# Design review: a nanobody against a ThuA-like domain-containing protein

Target, a ThuA-like domain-containing protein: MRALILSGAGRYADPWHPFAETSERLAGILRGQGLEVETSEDVDARLAALTEDDPDLLVLNVGDPAHTGEPDPEAEARGREGLLAYLGRGHPLLASHVTSTSLRGIPEWEAILGGVWVRGTTFHPDRGPATILVHPDRDPLVAGLGDFTVVDERYTDLRVDPAVVALASHEHEGREHPLIWARRYGDAKVFYDALGHDAASYDAPTHRRILERAVRWLVS

Starting nanobody, numbered sequentially: ELQLVESGGGLVQAGGSLTVSCAASGRTISDFDLGWSRQAPGKERELVAVIKRDGGTDYADTVKGRFTISRDNAKNTLYLQMNSLKPEDTAMYYCAAGDKRRNELTYWGQGTQVTVSG

Here is the predicted structure of the unmutated complex.
């Protein structure tokens, strides 16, 4: 089984996220589940190639091209076509952290992911020790797992589809904010993990365990 | 409202040095993460250097060891010192300021051209 990680670089880079380091941590988790892993920084070309290329898992770990580079509507249209074809064939997607901001040129992105970063509304407190609430009674993916602490950013006020069932969340000012969920877009399995600002996020054993289970589910 | 204006670009021989500056007004640069990006003809914009509010810096591999980002909060000015310049460093250089809590590079300058000959 083959995974393709698309890793932020060029117009998909940003000033805050070490995409190469976090993509390598994700690759390690995928390899630990027995997948062969290719990581590519050629995001536009590899999205467009999905009209014909069928990795067993697509992983997106990319920044928002709208504010770090000039728009490229033709590349965005070809990437949209590729992504929709891939998902339309029922193939699975794992999206990481800032990627909730990043494919805004694809109108379907919010529906695919089950949520979106809303400019002017969504934010996070400063990176630091964060308590992550795990909800083991909501889904077998997190059965037997408990709350944990991670050094990371806590995405707050994401616009989240009401049908989403959070596997993990945080509390901010008296409200639950979903951080991790599993869903479907048509026949395609989709997993979003809002954690993963830098490599330290993956030092938390429970965070790694959630991702290991997610990968097994995504490729099942 | 933060405004950013770059200056100091020009023509320089390969192996030479140049400092570009970014003067800020309207807001204090100490409130922002700051960076320099560049765009060569026909290329994607490349983030080359960042200085965070806490003073931490980071550099693209293509410029590490040759470029230094710094700021002077009293002058409300960001700098990029570029040494050992190569023809491939030829680009329009833009300063930017952002708010990490919002994942936004909200403010951009208009750019200053750096051309490395030879």
């Amino acid at each position: 089984m083959r995974a393709l990680i698309l890793s932020g670089a060029g117009r998909y880079a940003d000033p805050w996220h070490p995409f190469a380091e976090t993509s390598e941590r994700l690759a390690g988790i995928l390899r630990g589940q027995g997948l062969e892993v290719e990581t590519s920084e050629d995001v536009d070309a590899r999205l467009a190639a999905l009209t014909e290329d069928d990795p067993d898992l697509l992983v997106l770990n990319v920044g928002d091209p709208a504010h770090t580079g000039e728009p490229d509507p033709e590349a965005e249209a070809r990437g949209r076509e590729g992504l929709l074809a891939y998902l339309g064939r029922g193939h699975p997607l794992l999206a990481s952290h800032v990627t909730s901001t990043s494919l805004r040129g694809i109108p379907e992105w919010e529906a695919i992911l089950g949520g979106v970063w809303v400019r002017g509304t969504t934010f996070h407190p400063d990176r630091g020790p964060a308590t992550i609430l795990v909800h083991p009674d909501r889904d077998p993916l997190v059965a037997g797992l408990g709350d944990f602490t991670v050094v990371d950013e806590r995405y707050t006020d994401l616009r989240v589809d009401p049908a989403v069932v959070a596997l993990a969340s945080h509390e901010h000012e008296g409200r639950e904010h979903p951080l991790i969920w599993a869903r479907r877009y048509g026949d395609a399995k989709v997993f979003y993990d809002a954690l993963g600002h830098d490599a330290a996020s993956y030092d938390a054993p429970t965070h790694r365990r959630i991702l290991e289970r997610a990968v097994r589910w995504l490729v099942s | 409202e933060l405004q950013l204006v770059e200056s100091g670009g020009g023509l320089v021989q390969a192996g030479g040095s140049l400092t570009v500056s970014c003067a800020a007004s309207g807001r204090t640069i100490s409130d922002f993460d700051l960076g320099w990006s560049r765009q060569a003809p026909g290329k994607e914009r490349e983030l080359v250097a960042v200085i965070k509010r806490d003073g931490g810096t980071d550099y693209a591999d293509t410029v590490k060891g040759r470029f230094t980002i710094s700021r002077d909060n009293a002058k409300n000015t960001l700098y990029l010192q570029m040494n050992s310049l190569k023809p491939e460093d030829t680009a329009m250089y833009y300063c930017a300021a952002g708010d990490k809590r919002r994942n936004e590079l909200t403010y951009w300058g208009q750019g200053t051209q750096v051309t490395v000959s030879g």

None of these binders was made or assayed, so every structure and binding effect is a prediction.

## Step 1: D58W

The binder's Asp58, in CDR2, had no steady contact with the target. With D58W, the binder was predicted to bind far more avidly, and it became the parent, the base for further edits.

Trp58 lay against the target's loop residues Asp14 and Pro15, and the pose shifted, rearranging several CDR3 contacts. The broad indole probably supplied a packing surface that aspartate lacked.

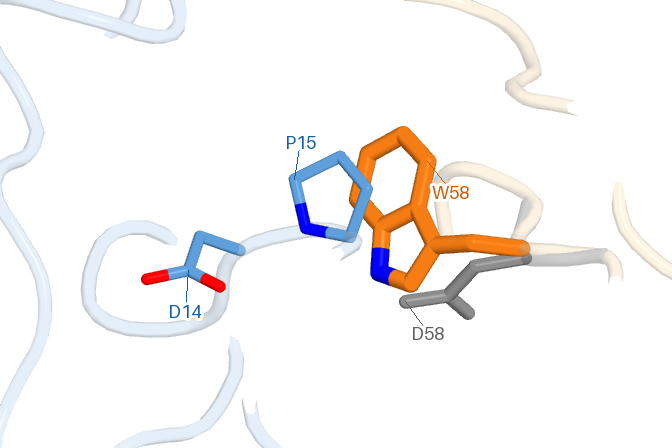
D58W beside target Asp14 and Pro15, with the old side chain gray, the new one orange and target residues blue. Here and below, any dashes link polar atoms that lie close in one sampled model; some don't hold up in repeat predictions, and the text doesn't count them.

## Step 2: W58K

Lysine replaced the tryptophan resting on target Asp14 and Pro15. The W58K mutant was expected to bind far less avidly than the parent and was dropped.

In a shifted pose, Lys58 hydrogen-bonded to the backbone of target Asp14 and His17, while binder Asn103 lost its bonds to target His124 and Glu153. The new polar contacts apparently could not replace the ring's packing.

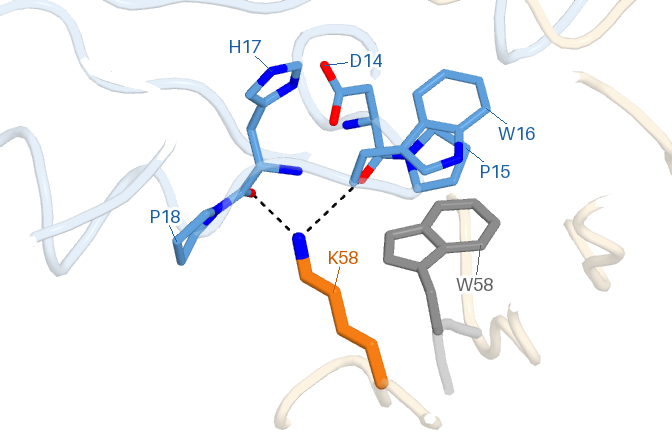
W58K near target Asp14, Pro15 and His17.

## Step 3: R102I

In CDR3, Arg102 packed against target Trp117 and Phe123 and hydrogen-bonded to the backbone of Thr122. Predicted affinity improved with R102I, and the edit was kept.

Ile102 retained both aromatic contacts without the hydrogen bond, suggesting that this patch suited a compact hydrophobic side chain better than a flexible, charged one.

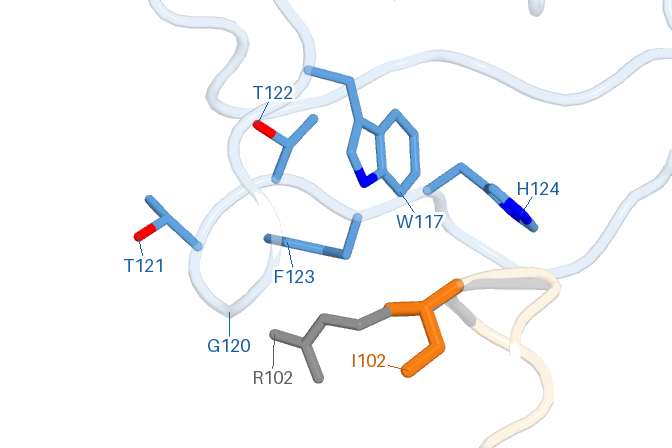
R102I near target Trp117, Thr122 and Phe123.

## Step 4: N103Y

Asn103, also in CDR3, touched target Trp16 and hydrogen-bonded to His124 and Glu153. With N103Y, the binder was predicted to bind about as before, so the parent stayed.

Tyr103 reached many more target residues, including His17, His97, Val98 and Tyr155. However, binder Ile102 lost contact with target Trp117, and binder Leu105 with target Trp16, which may have offset the gain.

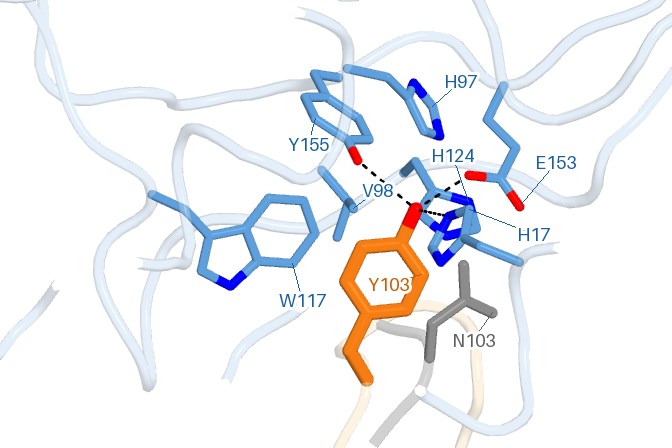
N103Y among target His17, His97, His124, Glu153 and Tyr155.

## Step 5: D33R and E104Q

Asp33 in CDR1 hydrogen-bonded to target Trp16, and Glu104 in CDR3 formed a salt bridge with target Arg119. The D33R/E104Q mutant was expected to bind far less avidly than the parent, and neither edit was kept.

The binder could not be placed reliably on the target, leaving no contacts to interpret. A bulky arginine may have fitted poorly beside Trp16, but the two effects could not be separated.

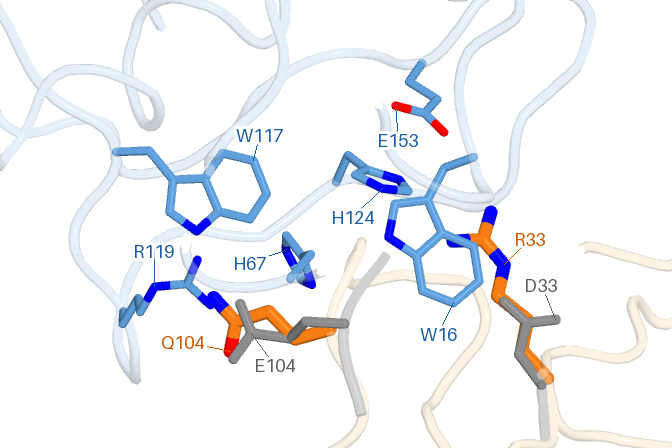
D33R and E104Q, with target Trp16, His67 and Arg119.

## Step 6: W58M

Methionine replaced the binder's Trp58, which covered target Asp14 and Pro15. Computed affinity fell sharply with W58M, and tryptophan stayed.

Met58 reached only Pro15. Hydrophobicity alone seemed insufficient here without the breadth and rigidity of a ring.

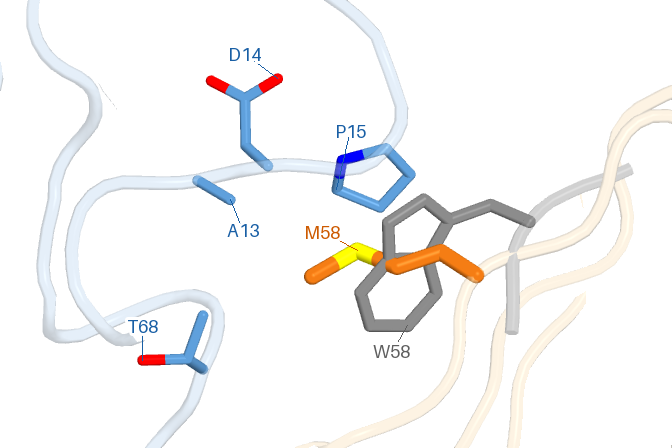
W58M near target Asp14, Pro15 and Thr68.

## Step 7: N103G

This edit removed the binder's Asn103 side chain, which met target Trp16, His124 and Glu153. With N103G, the binder was predicted to bind far less avidly, and the parent was retained.

Gly103 made only a backbone hydrogen bond to target His67, and neighboring Ile102 came away from target Phe123. Lost side-chain bonds and a looser loop probably both contributed.

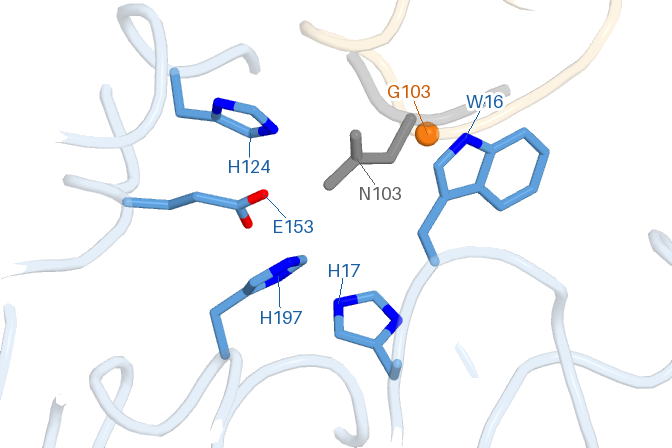
N103G near target Trp16, His124 and Glu153.

## Step 8: K100S

Lys100 in CDR3 lay against target Asp126. The K100S mutant was expected to bind more avidly than the parent and took its place.

Ser100 only grazed target His124 and Asp126, while binder Glu104 gained packing against target Arg119. A smaller residue may have let the loop settle more comfortably.

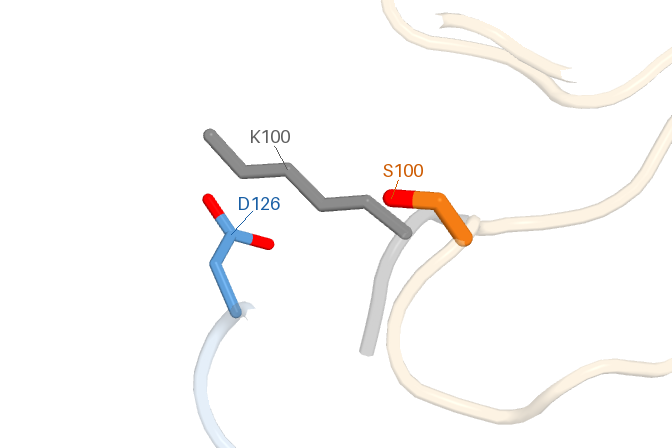
K100S beside target Asp126.

## Step 9: I102F and E104Y

The binder's Ile102 touched target Phe123, while its Glu104 contacted target His67 and formed the salt bridge with Arg119. Modelled affinity declined with I102F and E104Y, and both were discarded.

Phe102 added contact with target Thr122, and Tyr104 kept the packing but not the salt bridge. The lost charge pair or the extra bulk could have been responsible; neither edit was tried alone.

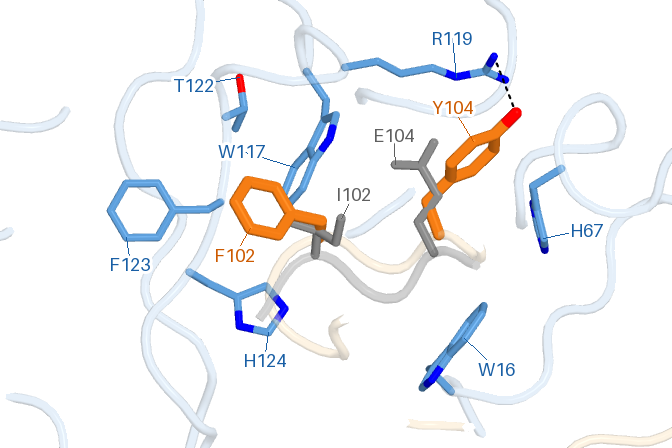
I102F and E104Y near target His67, Arg119, Thr122 and Phe123.

## Step 10: W58D

The starting aspartate replaced the tryptophan on target Asp14 and Pro15. With W58D, the binder was predicted to bind less avidly, so Trp58 remained.

Asp58 again found no steady partner. The pose shifted, and binder Lys52 lost its contacts with target Pro15 and Trp16, suggesting that the indole also helped position the rest of CDR2.

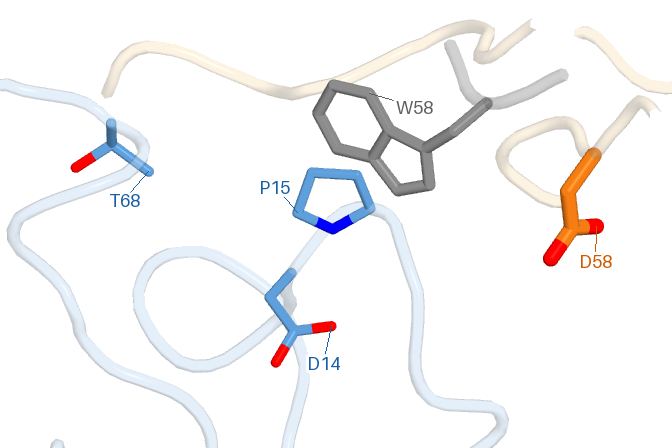
W58D with target Asp14, Pro15 and Thr68.

## Step 11: R101F

Arg101 in CDR3 hydrogen-bonded through its backbone to target His124. The R101F mutant was expected to bind far less avidly than the parent and was set aside.

Phe101 kept the same bonds, so the contacts did not explain the drop. One possibility was the loss of positive charge near target Asp126.

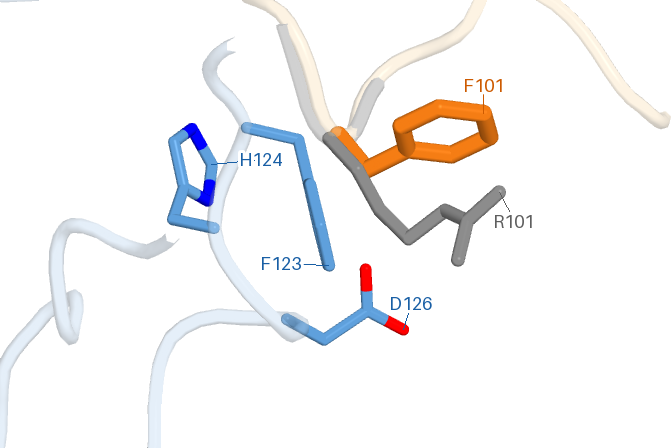
R101F near target Phe123, His124 and Asp126.

## Step 12: W58E

Glutamate replaced the binder's Trp58, the partner of target Asp14 and Pro15. Predicted affinity declined steeply with W58E, leaving the parent unchanged.

Glu58 made no lasting contact, the pose moved, and binder Lys52 again lost target Pro15 and Trp16. As with aspartate, missing packing was the likely cause, perhaps compounded by repulsion from Asp14.

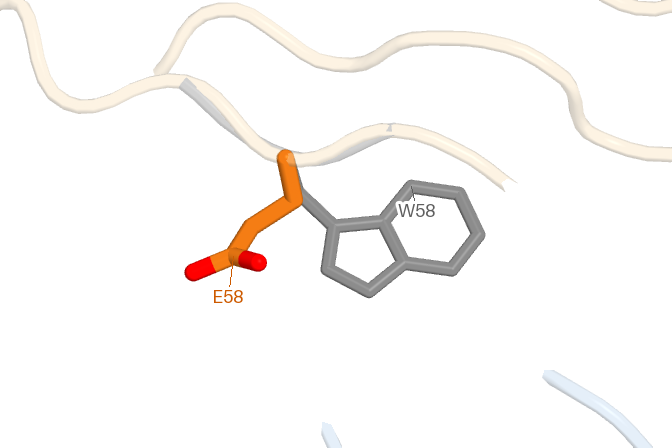
W58E, with the old binder laid onto the new pose and no target residue near enough to draw.

## Step 13: R53A

Arg53 in CDR2 formed a salt bridge with target Asp126. With R53A, the binder was predicted to bind much as before, and the parent kept arginine.

Ala53 had no steady target contact, so the bridge apparently contributed little, as is common for charge pairs that compete with water.

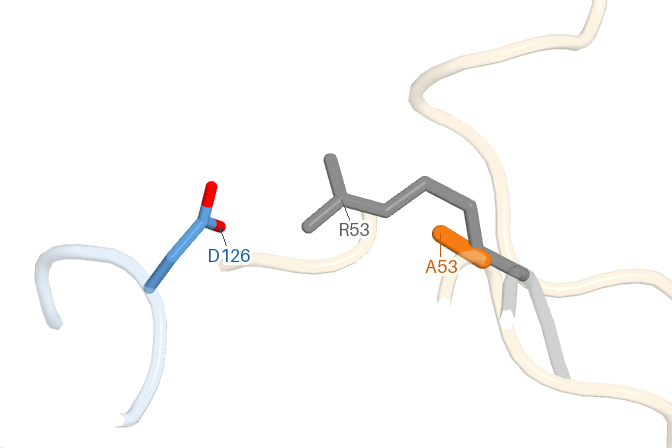
R53A with target Asp126.

## Step 14: I102L and N103D

The binder's Ile102 rested on target Phe123, and its Asn103 touched target Trp16 and bonded to His124 and Glu153. The I102L/N103D mutant was expected to bind less avidly than the parent and was not kept.

Leu102 still touched Phe123. Asp103 kept the His124 bond but lost the one to Glu153, placing two negative charges close together. Repulsion was a plausible cause, although the leucine's share was unknown.

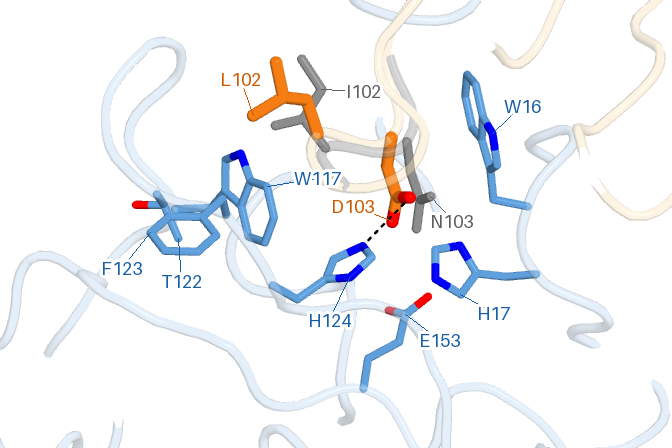
I102L and N103D near target Phe123, His124 and Glu153.

## Step 15: N103Y and E104A

The binder's Asn103 bonded to target His124 and Glu153, while its Glu104 touched target His67 and paired with Arg119. Computed affinity improved with N103Y and E104A, and both were carried forward.

Tyr103 packed among target Trp16, Val98, Thr101, Trp117 and His124 and hydrogen-bonded to His17, His97, Glu153 and Tyr155. Ala104 merely brushed Trp16. Binder Trp58 gained a bond to the backbone of target Asp14, and binder Ser100 engaged target Trp16 and His124.

Tyrosine alone had made little difference in step 4. Alanine may have given it room, but the parent had also acquired Ser100 since then, and E104A was never tried alone.

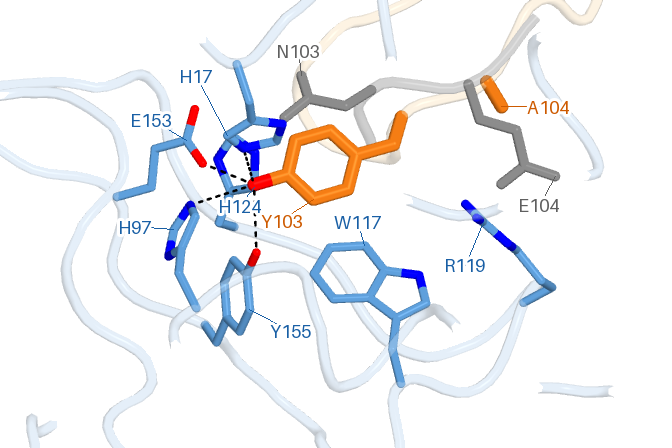
N103Y and E104A among target His17, His97, Arg119, Glu153 and Tyr155.

## Step 16: R53K and R101Y

The binder's Arg53 paired with target Asp126, while its Arg101 lay along target His124, Pro125 and Asp126. With R53K and R101Y, the binder was predicted to bind far less avidly, and the parent stood.

Lys53 had no stable contact. Tyr101 kept the backbone bond to His124 and hydrogen-bonded to Asp126, but no longer packed against His124 or Pro125. Binder Ile102 lost target Phe123, and binder Tyr103 its bond to target His97. Steps 11 and 13 made R101Y the likelier cause, without proving it.

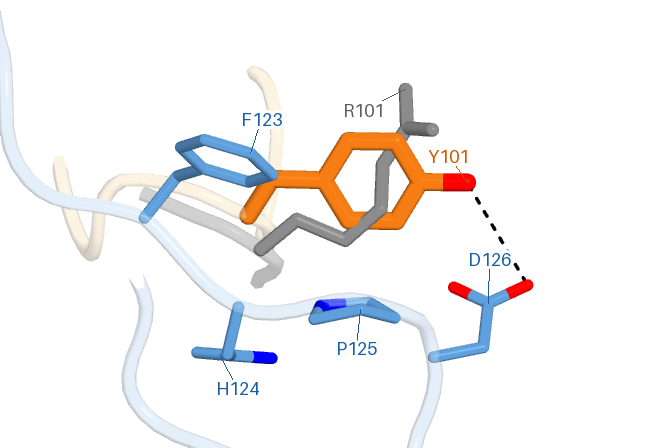
R101Y near target His124, Pro125 and Asp126.

## D58W, K100S, R102I, N103Y and E104A together

The best design came from step 15. It had a confidently modelled interface and was predicted to bind far better than the starting nanobody.

Final sequence: ELQLVESGGGLVQAGGSLTVSCAASGRTISDFDLGWSRQAPGKERELVAVIKRDGGTWYADTVKGRFTISRDNAKNTLYLQMNSLKPEDTAMYYCAAGDSRIYALTYWGQGTQVTVSG

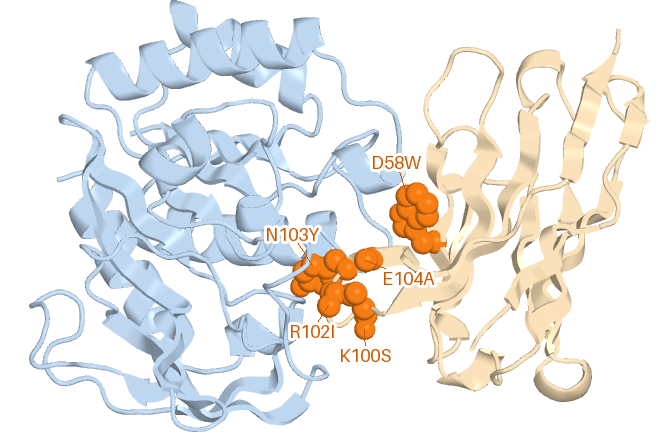
The final complex, with the target pale blue, the binder pale orange and side chains changed from the start as orange spheres.

## What the predictions favored

In CDR2, the predictions favored tryptophan at binder position 58, against target Asp14 and Pro15, over methionine, lysine or either acid. The salt bridge from binder Arg53 appeared dispensable.

In CDR3, they favored a small serine at 100, arginine at 101 along target His124 to Asp126, and a compact, hydrophobic isoleucine at 102 on target Phe123. Binder position 103 did best with an uncharged, hydrogen-bonding side chain, especially tyrosine accompanied by Ser100 and Ala104.

They argued against losing Trp58, an aromatic residue at 101 and glycine at 103. On the weaker evidence of paired edits, they also disfavored an acid at 103 beside target Glu153, aromatics at both 102 and 104, and D33R combined with E104Q.